The target is the imidazole glycerol phosphate synthase subunit HisH from Acidobacteriota.

Target sequence: MSNGPQVTIVDAGVGNLGNLARAVRHLGWGPTVTDAPPAIAAARILLLPGVGAFRPPRERLRGAMEEALRQALDDGAYLLGICVGFQLLFERSDEFGDTDGLGLLPGEVRRLPAGVSLPHIGWNGLHDLAEHPLLAGLPEGVAMYFVHSFAALDVPPEVVLARATHGAAFCAVAGSGRVLGTQFHPEKSGGAGLRLLRNFLHLAGGGAPLPATRRRGEAACS

Starting nanobody, numbered sequentially along its chain: EVQLVESGGGLVQPGGSLRLSCAASGFSINSHYWIGWVRRAPGKGEELVARILTSYGYTSYADSVKGRFTISADISKNTAYLQMNSLRVEDTAVYYCARLLGGFSIERNELSYWGQGTLVTVSS

Computed backbone of the complex, before any changes:
């Protein structure tokens, strides 16, 4: 029996990737975790997760891994950045000094403004949802799980797909072409998070959407 | 091999115009790399004056050139351009075309590629 289409999870040396891999498998796709540049360059569907500080995964990617990632994108791959992996998509972060990002999306990562608890931890609603396949079936106000002290700011409106507010409004979902990302953790955001991740995988895979529920008498899609 | 070749520099009077070209080879400019114009004026450091991410057409300019300079790309010719209007004496510099790392960083290393530069002189 073949697995579902392959999904490459880029291992930039940070975070527990097990929950993301399990979510991908639950949705019927074949996850592979790798830090090998040839595997990354050959990938068609890429997830870039990350937790913690911006600089360590940035430095792990620098060189062969990020060149492989850009090659995959140039060859038509889709990329979803998650949490710190989302922040890495932007031009730079001022977390503990000035560190360049991958520069795949315009905007900068800066600390959320004073006057609120940091890190921003917990469930928070999305607002100003754009019409985009990544957000299909998600309502205004849908709650997602956040854990971060820095956020993407000065993101051009055409790149912002959804916002959230914690002290100030910030870009919670961004996308341009085949480069997409979320500040929240879709793998930890319940049914809504799984819906978003499913939307990404179907968009990136180019296939017809799977039915929301299996009807009586239909074969399971495998 | 990645190469970038600039052309179009020269002598021009203040208020005049020039168009710089950057012919790329060894990669497609329709890519997920920023193409930028960096200038070095006499006695000054390098300044990123304009950049384009051609995969979705985003452009960005230094404040010193906003409204006067326009970066563009012709994918079919694999060439980027810098249209410079309303030129001032302080625009005098060597202009380099570069494929940038990270969109913002102008550090030269084995992963960034720069042309040889073209001189623009603005004098009355």
């Amino acid at each position: 029996m073949s697995n579902g289409p392959q999904v490459t999870i880029v291992d930039a040396g940070v975070g527990n990737l097990g929950n993301l891999a399990r979510a991908v498998r639950h949705l019927g796709w074949g996850p592979t975790v790798t830090d090998a540049p040839p595997a990354i360059a050959a990938a068609r569907i890429l997830l870039l997760p990350g937790v913690g500080a911006f600089r360590p995964p940035r430095e792990r990617l620098r060189g062969a891994m990020e060149e492989a990632l850009r090659q995959a994108l140039d060859d038509g791959a889709y990329l979803l950045g998650i949490c710190v992996g989302f922040q890495l998509l932007f031009e730079r972060s001022d977390e503990f000094g000035d560190t360049d990002g991958l520069g795949l999306l315009p905007g900068e990562v800066r600390r959320l403004p004073a006057g609120v608890s940091l890190p921003h931890i917990g469930w928070n609603g999305l607002h100003d949802l754009a019409e985009h396949p990544l957000l299909a079936g998600l309502p205004e106000g849908v709650a997602m799980y956040f854990v971060h002290s820095f956020a993407a700011l000065d993101v051009p409106p055409e790149v912002v797909l959804a916002r959230a507010t914690h002290g100030a409004a910030f870009c919670a979902v961004a996308g341009s072409g085949r480069v997409l990302g979320t500040q929240f953790h879709p793998e930890k955001s319940g049914g809504a998070g799984l819906r978003l991740l499913r939307n990404f995988l179907h968009l990136a895979g180019g296939g017809a959407p799977l039915p929301a529920t299996r009807r009586r008498g239909e074969a399971a899609c495998s | 091999e990645v190469q970038l070749v600039e052309s179009g520099g020269g002598l021009v009077q203040p208020g005049g115009s020039l168009r710089l070209s950057c012919a790329a080879s060894g990669f497609s400019i329709n890519s997920h790399y920023w193409i930028g114009w960096v200038r070095r004026a006499p006695g000054k450091g390098e300044e990123l004056v304009a950049r384009i991410l051609t995969s979705y057409g985003y452009t960005s300019y230094a404040d010193s050139v906003k409204g006067r300079f326009t970066i563009s790309a012709d994918i079919s010719k694999n060439t980027a351009y810098l249209q410079m209007n309303s030129l001032r004496v302080e625009d005098t510099a060597v202009y380099y075309c570069a494929r940038l790392l990270g969109g913002f960083s102008i550090e030269r290393n084995e992963l960034s590629y720069w042309g040889q530069g073209t001189l623009v002189t603005v004098s009355s």

All structures and effects described here are computed from predictions of the interface, and none is measured.

With L53Y, in CDR2, the predicted association of the nanobody with the target deteriorates. The original leucine only grazes target G103 and L104, and the tyrosine variant cannot be placed on the target with confidence, so there are no new contacts to compare. The site may lack room for an aromatic ring. The starting design remains the incumbent, the best design so far and the parent of the next.

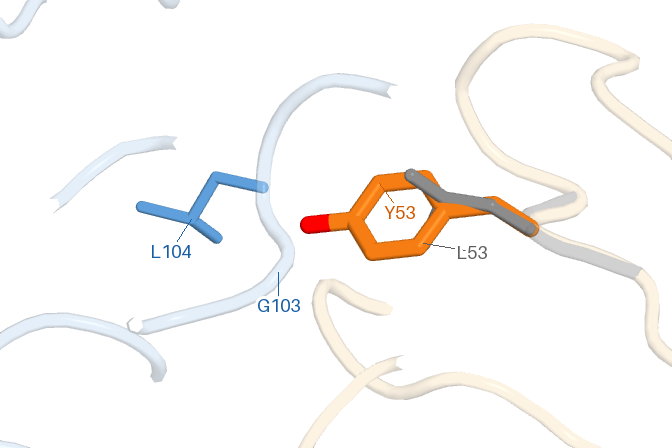
L53Y near target G103 and L104, with the variant laid onto the earlier design's pose, the old side chain in gray, the new one in orange and target residues in blue. Here and below, any dashes link polar atoms that lie close in one sampled model; some don't hold up in repeat predictions, and the text doesn't count them.

Of the incumbent and its Y56R variant, the better predicted binder is the incumbent. Y56, also in CDR2, rests against target S176, whereas arginine leaves the complex without a reliable predicted arrangement. A flexible, charged side chain may be a poor substitute for the ring's packing surface, although no dependable contacts are available to confirm this. The substitution is dropped.

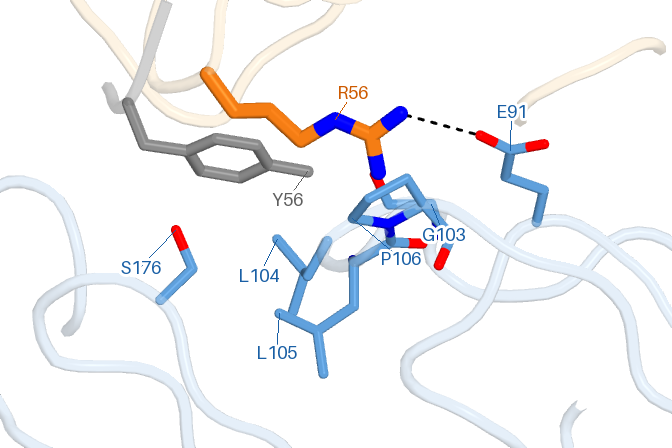
Y56R, with target E91, G103, L104, L105, P106 and S176.

The affinity of the L101P variant is estimated to be higher than that of the incumbent. Leucine at this CDR3 position makes only glancing contact with target E66. With proline, the backbone at 101 forms a hydrogen bond to target R70, and binder L111 gains packing against E66. Proline has no amide hydrogen to donate, so the bond presumably uses its carbonyl oxygen. The substitution appears to exchange a little-used side chain for a better-seated loop, and this design becomes the incumbent.

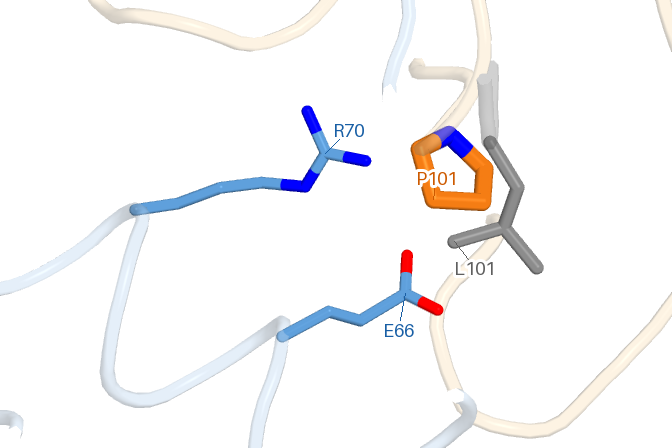
L101P, with target E66 and R70.

The binder bearing Y56I is predicted to engage the target more tightly than the incumbent does. In the L101P background, Y56 hydrogen-bonds to the backbone of target S176 and lies against S176, G177 and V179. Isoleucine gives up the hydrogen bond and settles against P106 and S176. A compact, branched hydrocarbon plausibly fits the nonpolar ring of P106 well enough to outweigh the loss, since a surface hydrogen bond must compete with water and often contributes little. Y56I is carried forward with L101P.

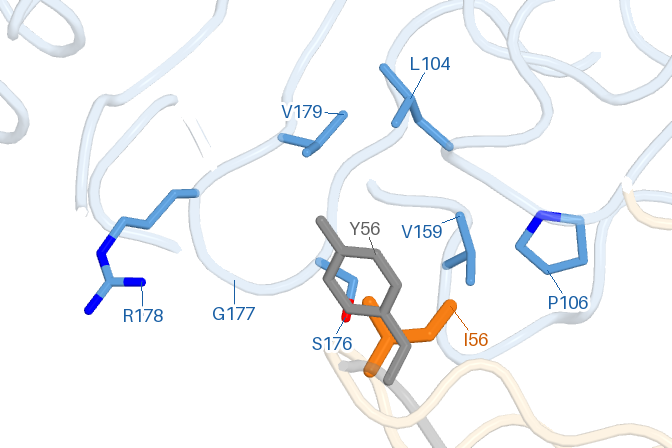
Y56I, with target residues including P106, S176, G177 and V179.

With S31R, in CDR1, the modelled grip on the target loosens. Serine scarcely reaches target D74, while arginine forms a hydrogen bond to its backbone. The binder's neighbouring residues also change partners: Y33 gains a hydrogen bond and packing with D74, and H32 meets target V179. However, H32 loses its backbone hydrogen bonds to target R70 and D74 and its packing against L73. The new contacts seem not to compensate for unseating H32 from this target helix, and S31 is retained.

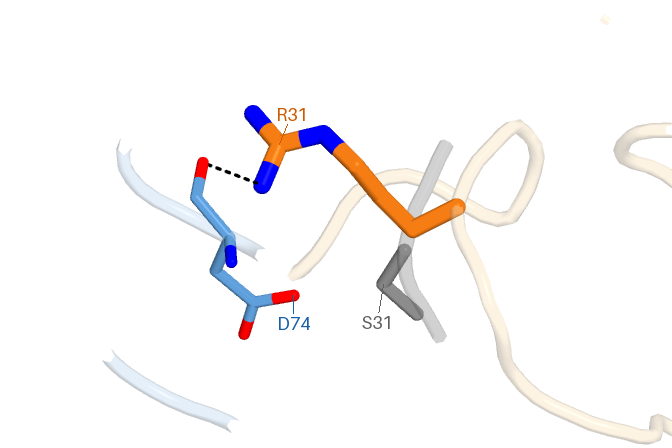
S31R, with target D74.

With W34Q, the computed association deteriorates sharply. This CDR1 tryptophan lies against target E91 and donates a hydrogen bond to the backbone of G103. Glutamine preserves the bond but loses the packing, and new contacts of binder L53 with target L104 and binder L111 with target G63 do not rescue it. The broad, rigid indole surface therefore seems to supply something that a hydrogen-bond donor alone cannot. The incumbent stands.

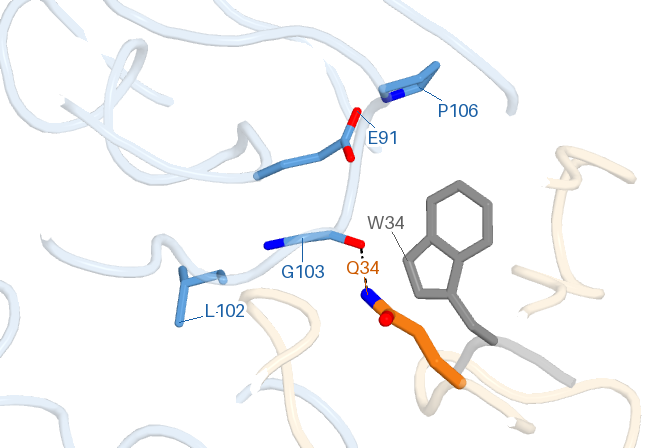
W34Q, with target E91, L102, G103 and P106.

Between the incumbent and the S55Y variant, the better predicted binder is the variant, by a wide margin. Serine at this CDR2 position has no persistent contact with the target. Tyrosine reaches target L104, S176 and V179, packing against them while hydrogen-bonding to the backbone of L104. The likely advantage is that one side chain serves both aspects of the patch, with a ring to cover nonpolar surface and a hydroxyl suited to the polar main chain. The new incumbent is S55Y/Y56I/L101P.

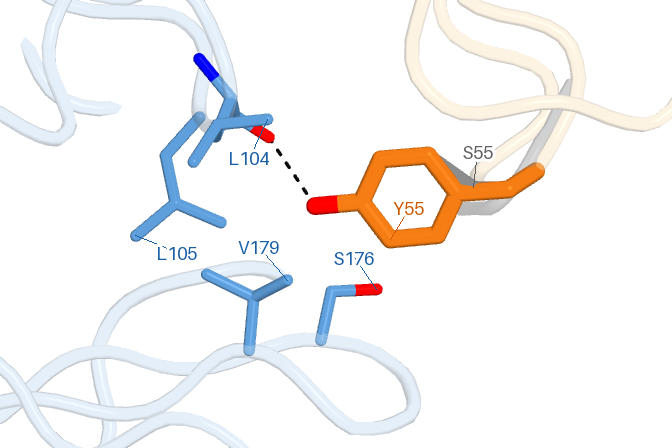
S55Y, with target L104, L105, S176 and V179.

The Y33Q variant has a lower estimated affinity than the incumbent. Both residues at this CDR1 position pack against target R70, and the variant even adds contact between binder I56 and target V159, so the contacts do not explain the decline. An aromatic face may simply be a better partner for arginine than an amide is. Y33 stays.

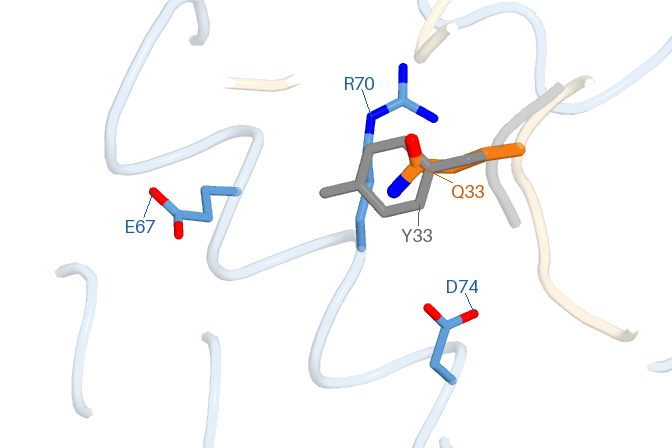
Y33Q, with target E67, R70 and D74.

The design bearing Y33G is expected to engage the target less tightly than the incumbent does. Removing the side chain ends its packing against target R70, and the losses spread. Binder H32 no longer makes its backbone hydrogen bond to R70, and both H32 and Y55 lose packing against target L104, although I56 again gains target V159. Glycine's flexibility may unsettle CDR1 and its surroundings. Taken with Y33Q, this suggests that the ring itself matters, and tyrosine is kept.

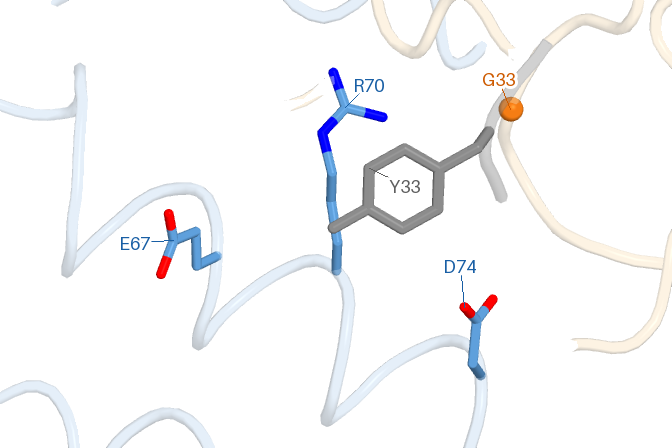
Y33G, with target E67, R70 and D74.

The predicted grip of the F104Q variant neither tightens nor loosens appreciably. In the binder's CDR3, F104 lies against target R92 and D100. Glutamine keeps the R92 contact, loses D100 and forms hydrogen bonds to target E91 and E108. These bonds may only just repay the lost packing and the cost of stripping water from polar groups. The incumbent is unchanged.

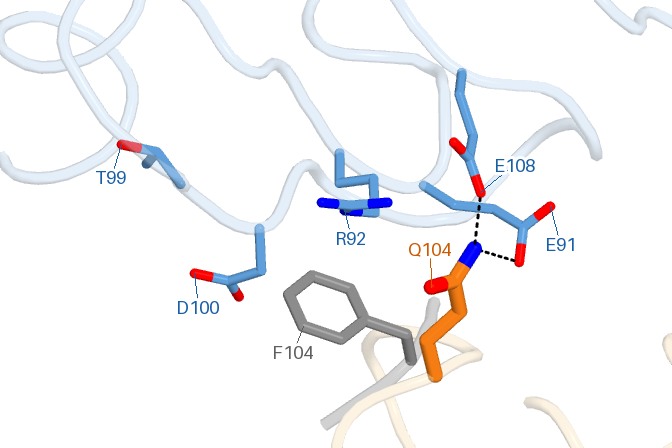
F104Q, with target E91, R92, T99, D100 and E108.

With P101A, the modelled association seems to hold. Alanine makes the same backbone hydrogen bond to target R70 as proline does. This refines the reading of L101P: the proline ring appears dispensable, and the earlier gain more probably comes from replacing leucine with a compact residue that lets the main chain approach R70. As alanine offers no clear advantage, P101 remains.

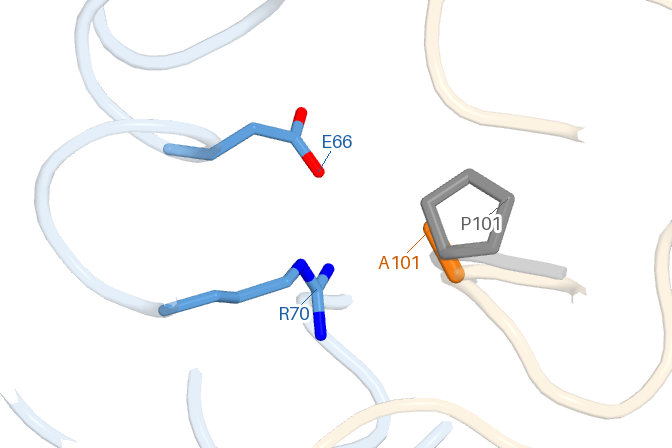
P101A, with target E66 and R70.

Of the incumbent and the Y55R variant, the incumbent is predicted to bind better. Arginine keeps the hydrogen bond to the backbone of target L104 and adds one to the backbone of S176, but it loses the ring's packing against L104, S176 and V179. Since neither serine nor arginine provides that packing, it is probably the main source of tyrosine's advantage. Y55 is retained.

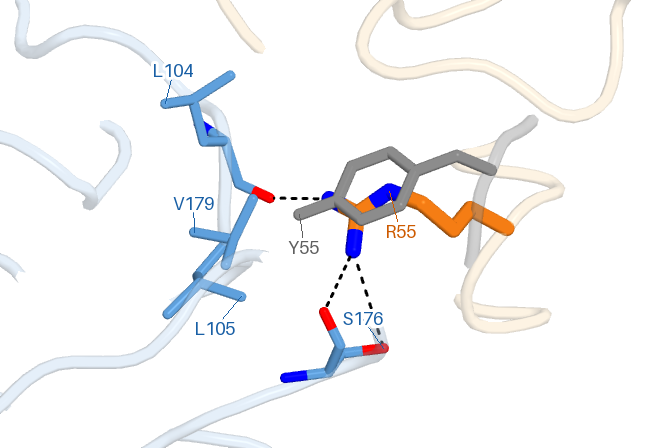
Y55R, with target L104, L105, S176 and V179.

The affinity of the F104P variant is estimated to be close to that of the incumbent. Proline maintains contact with target R92 and gives up D100. Phenylalanine, glutamine and proline thus perform similarly despite their different chemistry, which suggests that their shared contact with R92 is sufficient or that this position contributes little. The incumbent keeps F104.

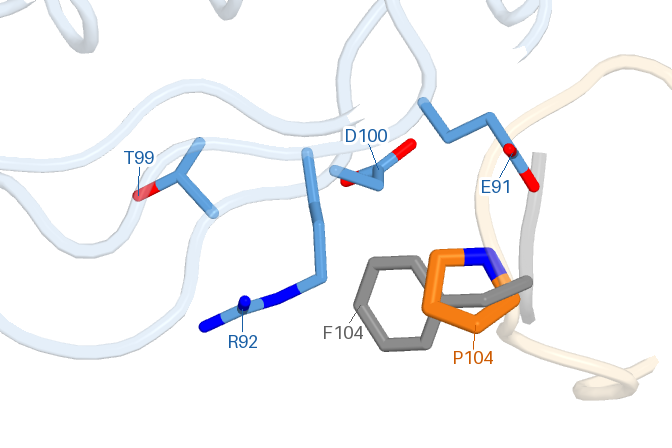
F104P, with target E91, R92, T99 and D100.

The binder bearing S31N is computed to engage the target about as tightly as the incumbent does. Like serine, asparagine only brushes target D74, and an added contact between binder I56 and target V159 brings no evident benefit. Unlike arginine, this small polar residue leaves the contacts of binder H32 intact, which may be why it is tolerated. The substitution is not adopted.

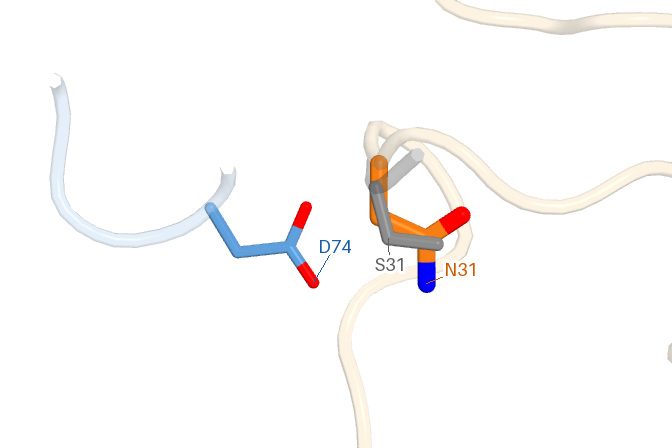
S31N, with target D74.

The best design overall is S55Y/Y56I/L101P. It is predicted to bind far better than the starting nanobody, and its interface is modelled with confidence.

Final sequence: EVQLVESGGGLVQPGGSLRLSCAASGFSINSHYWIGWVRRAPGKGEELVARILTYIGYTSYADSVKGRFTISADISKNTAYLQMNSLRVEDTAVYYCARLPGGFSIERNELSYWGQGTLVTVSS

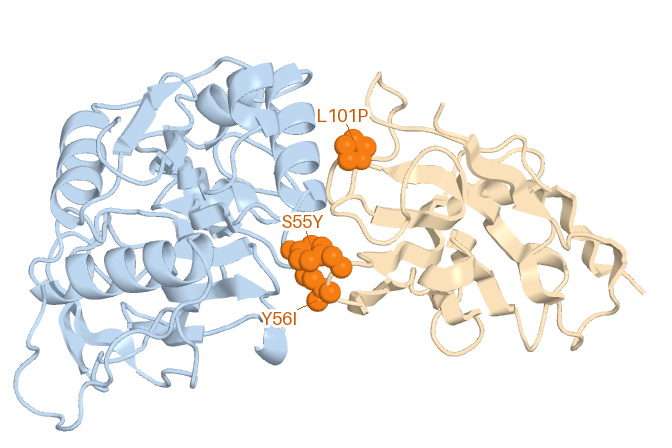
The whole final complex, with the target in pale blue, the binder in pale orange and the side chains changed by S55Y/Y56I/L101P as orange spheres.

The predictions favor a binder that keeps its main chain close to the target helix bearing R70 and D74 while covering the neighbouring surface around L104, P106, S176 and V179. At the helix, binder H32 supplies hydrogen bonds and packing, tyrosine is preferred at 33, and a compact proline or alanine at 101 permits a backbone bond to R70. On the neighbouring surface, the preferred binder residues are tryptophan at 34 and tyrosine at 55, each combining ring packing with a hydrogen bond to the target backbone, and the nonpolar isoleucine at 56. Binder R51 forms a salt bridge with target E91, Y58 rests on P106 and P156, and L111 lies against E66 and E67, although no substitution tests their importance.

Binder position 104 accepts varied side chains, and 31 accepts either small polar residue tried. The predictions disfavor arginine at 31, 55 and 56, tyrosine at 53, and removal of the aromatic rings at 33, 34 and 55. At 34 and 55 in particular, keeping or adding hydrogen bonds is not expected to make up for lost aromatic packing.